Designing a minibinder against a Pedobacter CRP-like cAMP-binding protein

The target was a CRP-like cAMP-binding protein from Pedobacter, possibly a single domain of it. Its site comprised two helical stretches and adjoining loops, with hydrophobic side chains bordered by lysines and arginines.

Target sequence: MKIKSIKEIKLFLNFFLPIINNTNRHALRYVFRHSIFEEIPSGNKISVDTFFGYSDSFILVLQGFVSGYILECPMPRRDVWLGVSGSVYFNESVVNEAKGFNLEALEDSWVLIIPRKELEKGCDDYPILNRLFSHLLFPNAIRDLNSITLLSKLDGSANKLRYFKTIYPKVWKQVPERIYRTYLIQPDF

Starting binder, 65 residues: DEKDIEEIAEYLKKLLRKARSGKFTKKEKEEARFFLDLAQYVIEDFSEKDRHRLFKIIAELYKFL

Predicted starting complex, target first:
């Protein structure tokens, strides 16, 4: 297990402190212990499937800006998610069919990868983890999914761009053209 | 590794200086308690020498929390 840095401890606390009180300390220690922290310098990429084997996981962006993508050789990669600080992605290995899920950092980023199985085990001992699941992880993941789904259904590049700026107001300028096209390609490109 | 150990030691010493000056707010005390709980978990994987050094600083800190 990689030794976690002071920055990672601080980022973890910043993300979870709105939920924490003294009765929840052991639950958050459980999540901290069973989660994988990854620092991804700008421009770097990681393969998420190397951390969770055959298990599903939640990917939390503690700080930064990442793009989530799948590889379908010989086809171009398909970026399917943009994550900003506070964003959550539910990575289902069954859906990926061993293609894997990958992250590219669009700025220096710190992510937390929580194995679904470990979170579920934790709920038996720490009932507050059900609230973490239902009040933070699921709502944030569903919000991102709804945003991407609407983006994919909007007609015309101008409407897609306008909506894109609405959902990523602070960072839309930072997205490279190559990734930006993935969300706007059909059928206007 | 050694970089992580020194990073933790420096931060703990900074917190201790603030604690001794009496300038902790209630919120800062609560954050420090959570930080120390997680840090102790990380420290458990260090060498005996490094654990002893860091736990000594932590023990002093708890006097102010």
């Amino acid at each position: 297990m990689k030794i976690k840095s002071i920055k990672e401890i601080k980022l973890f606390l910043n993300f979870f402190l709105p939920i924490i009180n003294n009765t929840n300390r052991h639950a958050l220690r459980y999540v901290f212990r069973h989660s994988i922290f990854e620092e991804i310098p700008s421009g770097n990429k990681i393969s998420v499937d190397t951390f969770f084997g055959y298990s599903d996981s939640f990917i939390l962006v503690l700080q930064g800006f990442v793009s989530g993508y799948i590889l379908e050789c010989p086809m171009p990669r398909r970026d399917v998610w943009l994550g900003v600080s506070g964003s959550v992605y539910f990575n289902e290995s069954v859906v990926n069919e061993a293609k894997g899920f990958n992250l590219e950092a669009l700025e220096d980023s710190w992510v937390l990868i929580i194995p679904r199985k470990e979170l579920e085990k934790g709920c038996d001992d720490y009932p507050i983890l059900n609230r973490l699941f239902s009040h933070l992880l699921f709502p944030n993941a569903i919000r991102d999914l709804n945003s991407i789904t609407l983006l994919s259904k909007l007609d015309g590049s101008a409407n897609k761009l306008r909506y894109f700026k609405t959902i990523y107001p602070k960072v839309w300028k930072q997205v490279p053209e190559r990734i930006y096209r993935t969300y706007l390609i059909q059928p206007d490109f | 590794d050694e970089k992580d150990i020194e990073e933790i030691a420096e931060y703990l010493k900074k917190l201790l200086r603030k604690a001794r000056s009496g300038k902790f707010t209630k919120k800062e005390k609560e954050e420090a308690r959570f930080f120390l709980d997680l840090a102790q978990y990380v420290i458990e994987d260090f060498s005996e020498k490094d654990r002893h050094r860091l736990f000594k600083i932590i023990a002093e800190l708890y006097k102010f929390l």

Nothing was measured experimentally; all structures and binding effects were computational predictions.

At the start, the binder's second helix laid Phe34, Phe35 and Leu38 around target Leu13, while its Asp37 formed a salt bridge with target Arg25. The binder's first helix met target Ile6 through Glu7 and Tyr11.

1. The first step changed Asp45 to Asn; predicted binding stayed about the same. At the end of the second helix, Asp had no stable partner, whereas Asn reached target Ile3. Binder Phe34 meanwhile lost target Leu17. The starting design remained the running best.

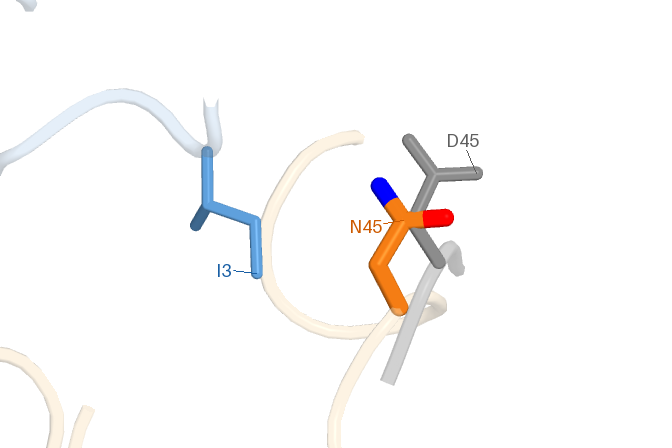
Asp45 to Asn beside target Ile3, with the old side chain gray, the new one orange and target residues blue. Here and below, any dashes link polar atoms that lie close in one sampled model; the description keeps to bonds found in a majority of the models.

2. With Asp4 changed to Met and Glu31 to Val, the binder was expected to bind more strongly. In the first helix, Met4 rested against target Ile3, Lys4 and Ser5, a loop that Asp had only grazed. In the second, Val31 stayed as marginal to target Leu13 and Leu17 as Glu had been. Binder Arg33 gained a hydrogen bond to target Asn22. Better packing or less charge near hydrophobic surface may have helped, but neither change was isolated. Both were carried forward.

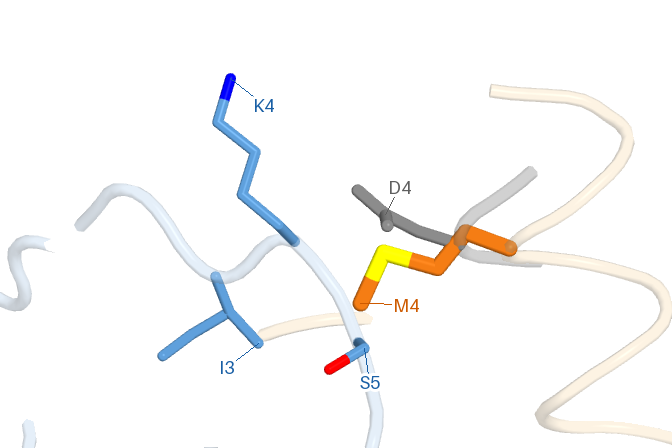
Asp4 to Met, with target Ile3, Lys4 and Ser5.

3. Changing Met4 to Tyr and Phe35 to Met was predicted to weaken binding greatly. Tyr4 kept the loop contacts and added hydrogen bonds to the backbone of target Lys4 and Ser5. Met35 retained target Ile9 and Leu13 but lost Ile6. A flexible chain may have replaced the ring poorly, although Tyr4 could have shared the blame. Neither was kept.

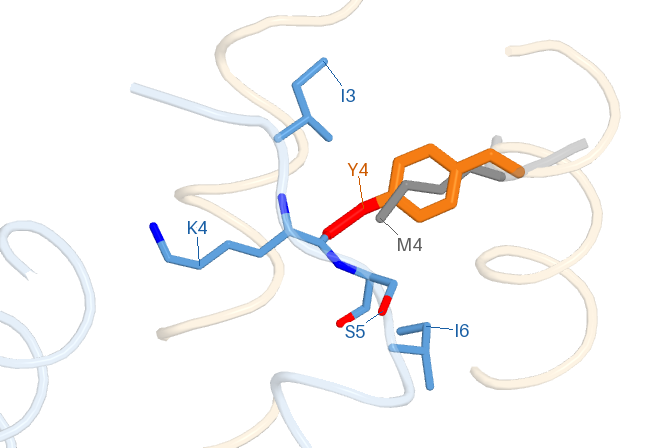
Met4 to Tyr, with target Ile3 through Ile6.

4. For modelled binding, Phe34 to Gln with Ala39 to Arg was severely detrimental. Phe34 had spanned target Leu13, Leu17, Arg25 and Leu28, while Ala39, further along the second helix, had just brushed target Ile9. The variant could not be placed reliably, so lost hydrophobic packing and crowding by Arg remained conjectures. It was discarded.

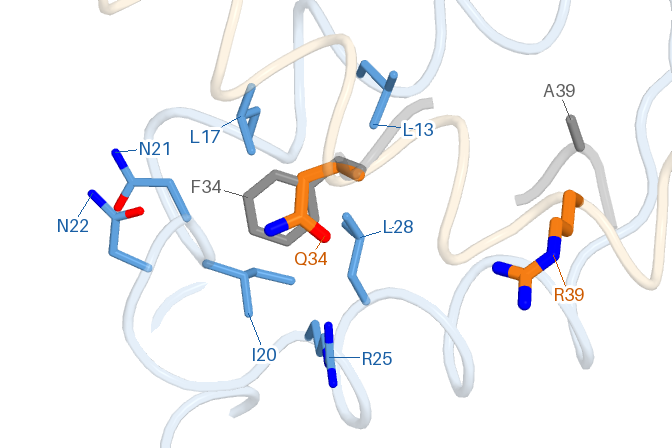
Phe34 to Gln and Ala39 to Arg, with target residues including Leu13, Leu17 and Leu28.

5. Phe34 to Tyr with Asp37 to His came next; the computed verdict was weaker binding. Tyr34 hydrogen-bonded to the backbone of target Asn22 and Thr23 but left Leu13. His37 still touched target Arg25 and Arg29, without the salt bridges Asp made to both in the running best. The new bonds apparently did not repay these losses, and the pair was dropped.

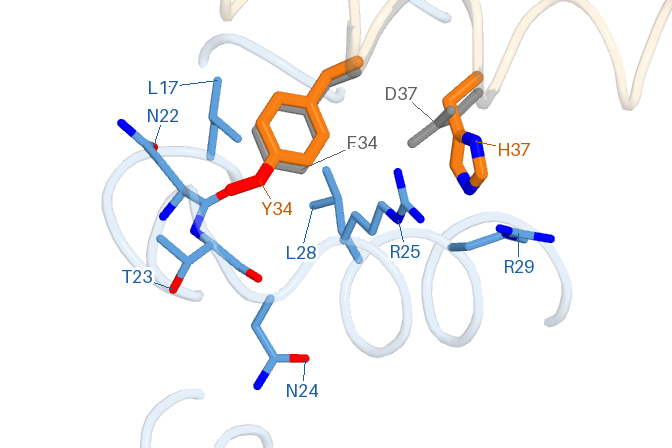
Phe34 to Tyr and Asp37 to His, with target residues including Asn22, Thr23, Arg25 and Arg29.

6. After Asp37 was changed to Glu and Ala39 to Asp, predicted affinity fell sharply. No dependable bound structure emerged. Glu preserved the charge facing the target arginines but lengthened the side chain, while Asp39 added charge at a position near target Ile9. Either might have been disruptive, and neither was retained.

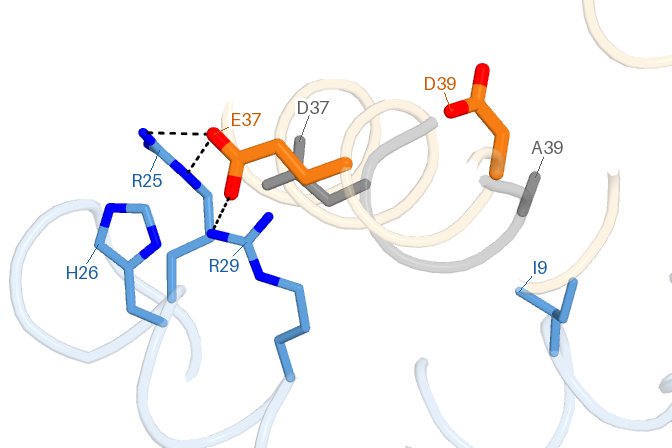
Asp37 to Glu and Ala39 to Asp, with target Ile9, Arg25, His26 and Arg29.

7. This step changed only Asp37 to Asn; relative to the running best, predicted binding deteriorated. Asn hydrogen-bonded to target Arg29 and the backbone of Arg25, replacing the salt bridges. Because Asn is nearly the same size as Asp, the comparison suggested that the negative charge itself mattered. Asp37 stayed.

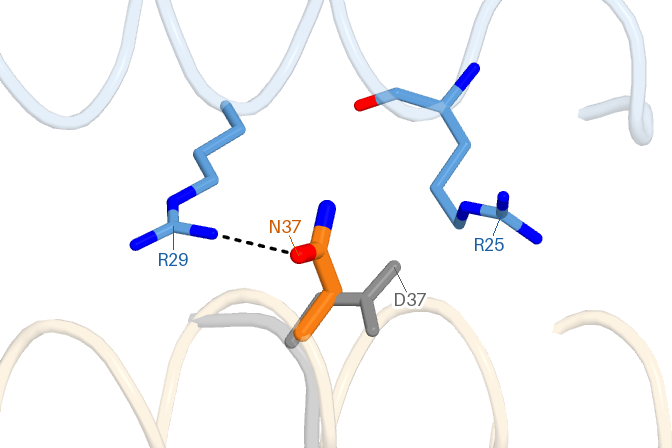
Asp37 to Asn, with target Arg25 and Arg29.

8. With Glu7 changed to Asp, the binder was expected to bind about as strongly. The shorter side chain in the first helix nearly lost touch with target Ile6, implying that this contact contributed little. Glu7 was retained.

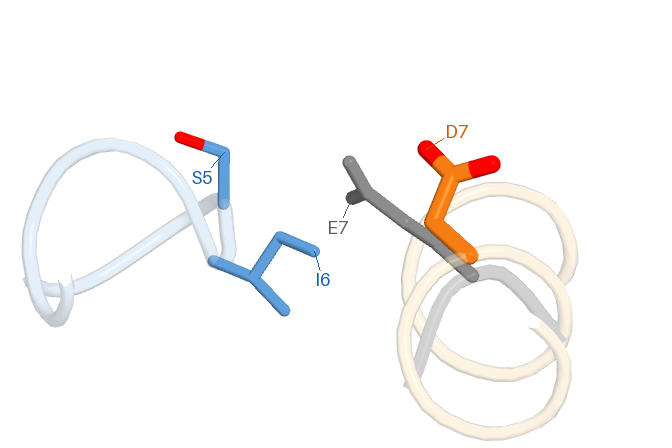
Glu7 to Asp, with target Ser5 and Ile6.

9. Changing Ile8 to Phe was predicted to strengthen binding. From the first helix, Ile had scarcely reached target Ile6, whereas Phe lay against both Ile6 and Ile9. The larger ring probably buried more hydrophobic surface, outweighing losses elsewhere, including binder Arg33's hydrogen bond to target Asn22. Phe8 joined the running best.

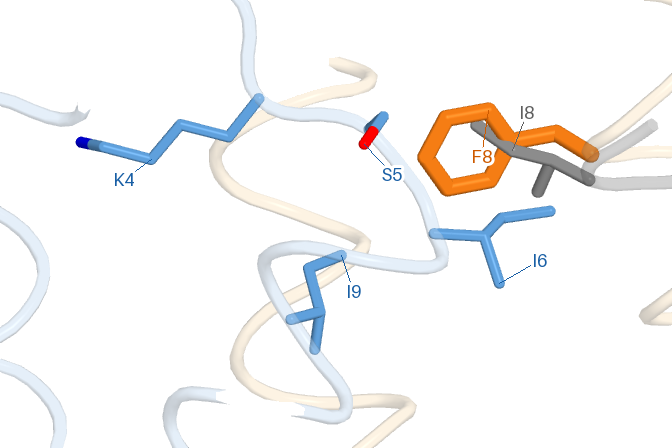
Ile8 to Phe, with target Lys4, Ser5, Ile6 and Ile9.

10. For modelled binding, Val31 to Ile with Phe35 to Tyr was strongly detrimental. Ile31 made firmer contact with target Leu17, but Tyr35 gave up target Ile6 and Lys10, keeping Ile9 and Leu13. The added hydroxyl may have suited this nonpolar patch poorly. Both changes were set aside.

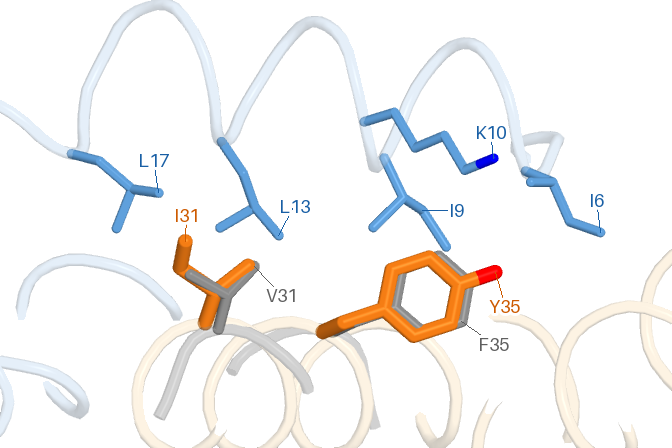
Phe35 to Tyr and Val31 to Ile, with target Ile6, Ile9, Lys10, Leu13 and Leu17.

11. Phe34 to Tyr was then paired with Leu38 to Gly; the computed verdict was much weaker binding. Leu38 had sat centrally among target Ile9, Phe12, Leu13, Arg29 and Phe32. Gly removes that side chain and tends to destabilize helices, a plausible cause, though Tyr34 was also present and the bound arrangement was uncertain. The variant was dropped.

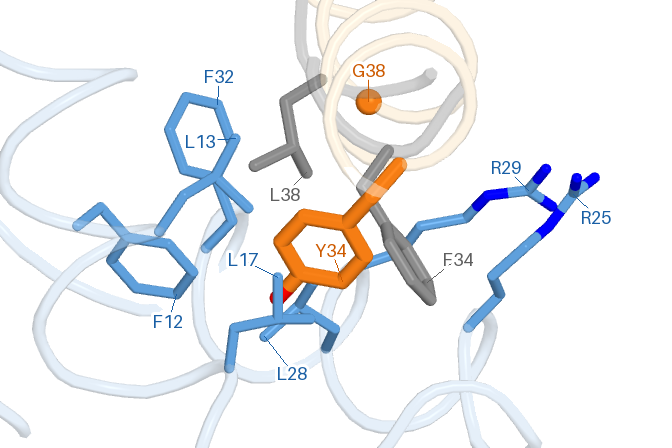
Phe34 to Tyr and Leu38 to Gly, overlaid on the earlier design's pose, with target residues including Phe12, Leu13 and Phe32.

12. After Met4 and Arg33 were each changed to Phe, predicted affinity roughly held. Met4 by then touched only target Ile3, and Phe4 added Lys4 and Ser5. In the second helix, Phe33 merely skimmed target Arg25, as Arg had. The wider contact brought no evident net gain, and neither change was adopted.

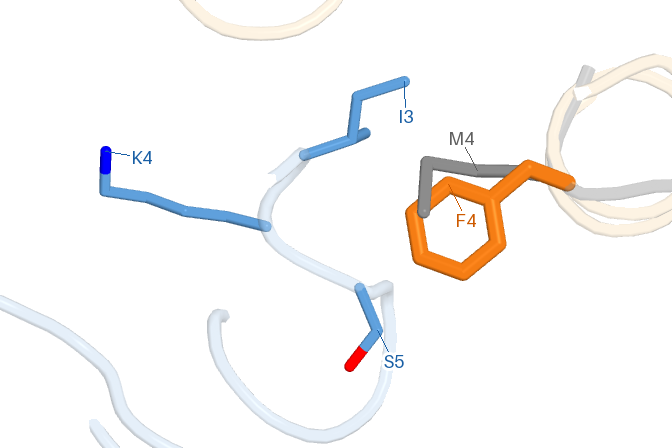
Met4 to Phe, with target Ile3, Lys4 and Ser5.

13. This step changed Glu30 to Arg; predicted binding persisted essentially unchanged. Glu, in the second helix, had hydrogen-bonded to target Asn22, which Arg hardly reached. Tolerance of a charge reversal suggested that this peripheral bond was dispensable. Glu30 stayed.

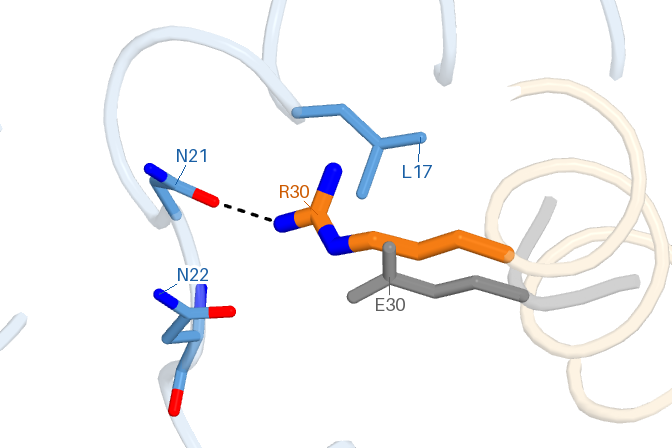
Glu30 to Arg, with target Leu17, Asn21 and Asn22.

14. With Phe34 changed to Leu and Leu38 to Phe, the binder was expected to bind about equally well. Leu34 covered less than the ring had, touching target Leu13 and Ile20, while Phe38 exchanged target Ile9 for Leu28. These neighbors, one helical turn apart, may have compensated for each other by redistributing hydrophobic bulk. The swap was not kept.

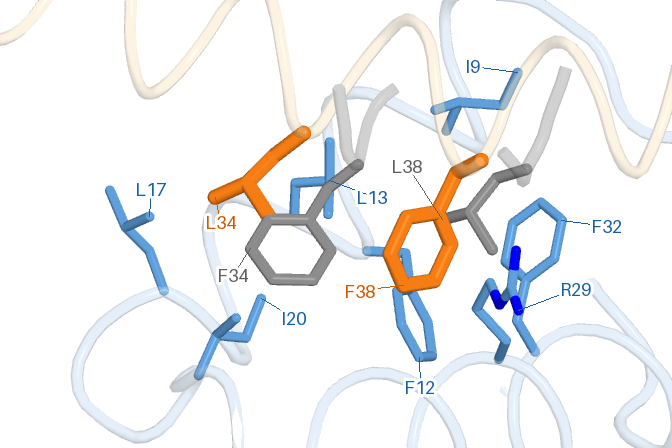
Leu38 to Phe and Phe34 to Leu, with target residues including Phe12, Leu13, Ile20 and Phe32.

15. Changing Asp1 to Tyr and Tyr11 to Lys was predicted to weaken binding greatly. The binder's terminal residue made no lasting contact in either form. Lys11 still lay against target Ile6 and Lys10, but brought its positive charge close to the latter. Repulsion was the likeliest explanation, although it was not isolated. Both were rejected.

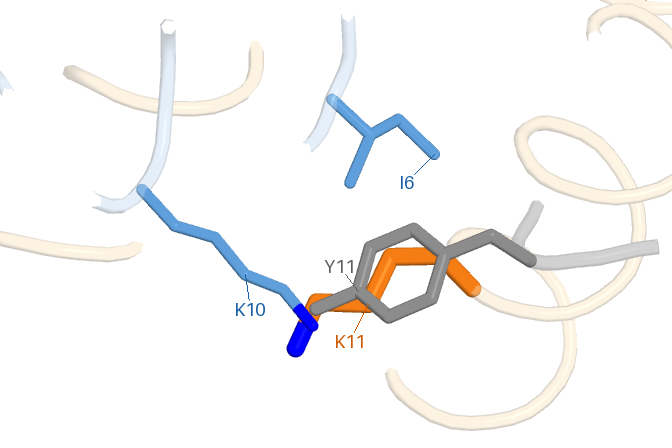
Tyr11 to Lys, with target Ile6 and Lys10.

16. For modelled binding, Phe35 to Tyr alone was severely detrimental. As in step 10, the ring kept target Ile9 and Leu13 but lost Ile6 and Lys10. A single hydroxyl thus sufficed for a large penalty, perhaps because it crowded the patch or was buried without a hydrogen-bond partner. Phe35 stayed.

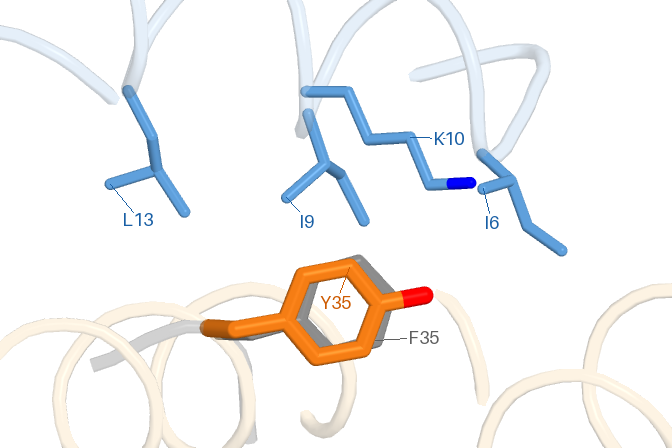
Phe35 to Tyr, with target Ile6, Ile9, Lys10 and Leu13.

17. Phe34 to Leu was next paired with Tyr41 to Asp; the computed verdict was much stronger binding. Late in the second helix, Tyr41 had leaned on target Arg29, Phe32 and Arg33, and Asp41 formed salt bridges with both arginines. Leu34 kept target Leu13, Arg25 and Leu28, trading Leu17 and Asn22 for Ile20. Binder Lys27 gained hydrogen bonds to the backbone of target Leu17 and Ile20, while binder Asp37 lost its bridge to target Arg29 and binder Phe35 lost target Ile6. Charge pairing plausibly contributed, but Asp41 was never tried alone. Both changes were carried forward.

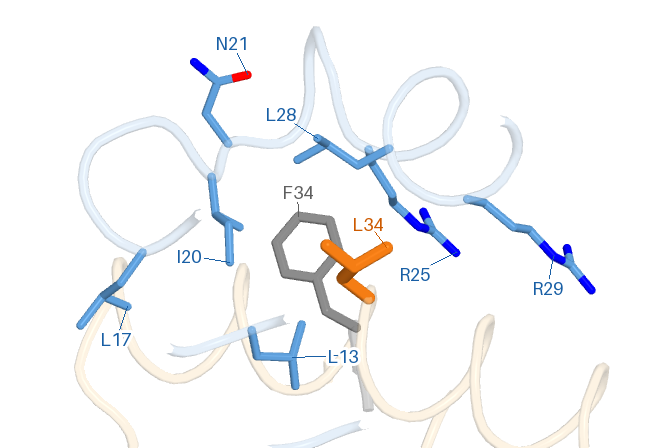
Phe34 to Leu, with target residues including Leu13, Ile20, Arg25 and Leu28.

18. After Tyr11 was changed to Glu and Glu30 to Gln, predicted affinity stayed about level. Tyr11 had touched target Lys10; Glu11 formed a salt bridge with it and also reached Ile6. Gln30 met target Asn21, as Glu had. The contacts did not explain why the new bridge brought no gain, and neither change was kept.

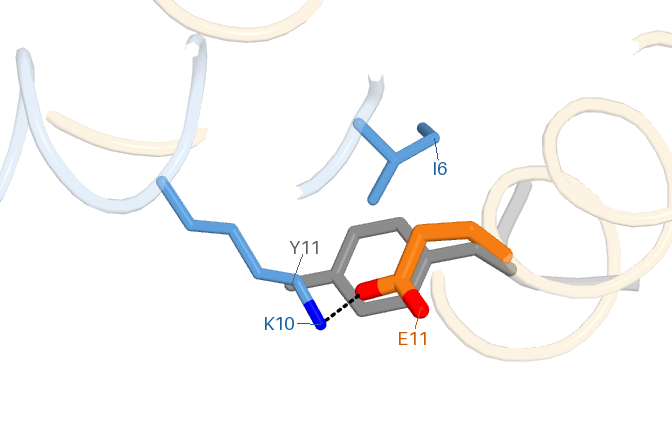
Tyr11 to Glu, with target Ile6 and Lys10.

The best design overall came from step 17 and combined Asp4 to Met, Ile8 to Phe, Glu31 to Val, Phe34 to Leu and Tyr41 to Asp. It was predicted to bind far better than the start, with a confidently modelled interface.

Final sequence: DEKMIEEFAEYLKKLLRKARSGKFTKKEKEVARLFLDLAQDVIEDFSEKDRHRLFKIIAELYKFL

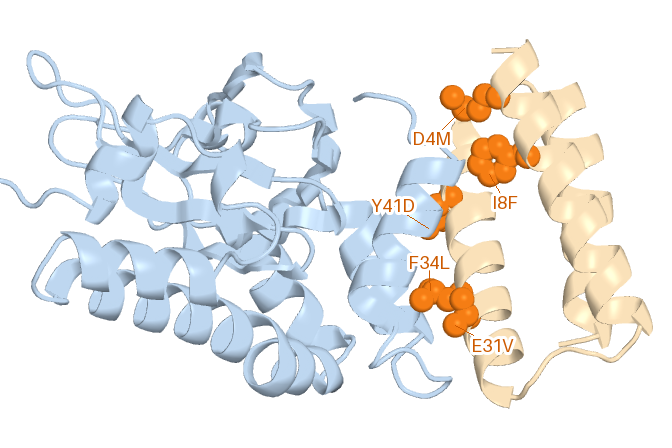
The final complex, with the target pale blue, the binder pale orange and side chains that differ from the start as orange spheres.

The predictions favored a hydrophobic center over target Ile6, Ile9, Phe12, Leu13 and Leu28. On the binder, that meant Phe at 8 and 35 and substantial nonpolar side chains at 34 and 38, where Leu and Phe each served in some combinations. Met4 and Val31 were favored as a pair. Beside this center, the predictions favored Asp at binder positions 37 and 41, facing target Arg25, Arg29 and Arg33, with the evidence for Asp41 tied to Leu34.

They disfavored Tyr at binder position 35 and loss of the charge at 37. On the less certain evidence of paired changes, they also argued against polar groups at 34, Met at 35, Gly at 38, charge at 39 and Lys at 11, next to target Lys10. Extra contacts around the edge of the site often left predicted binding where it was.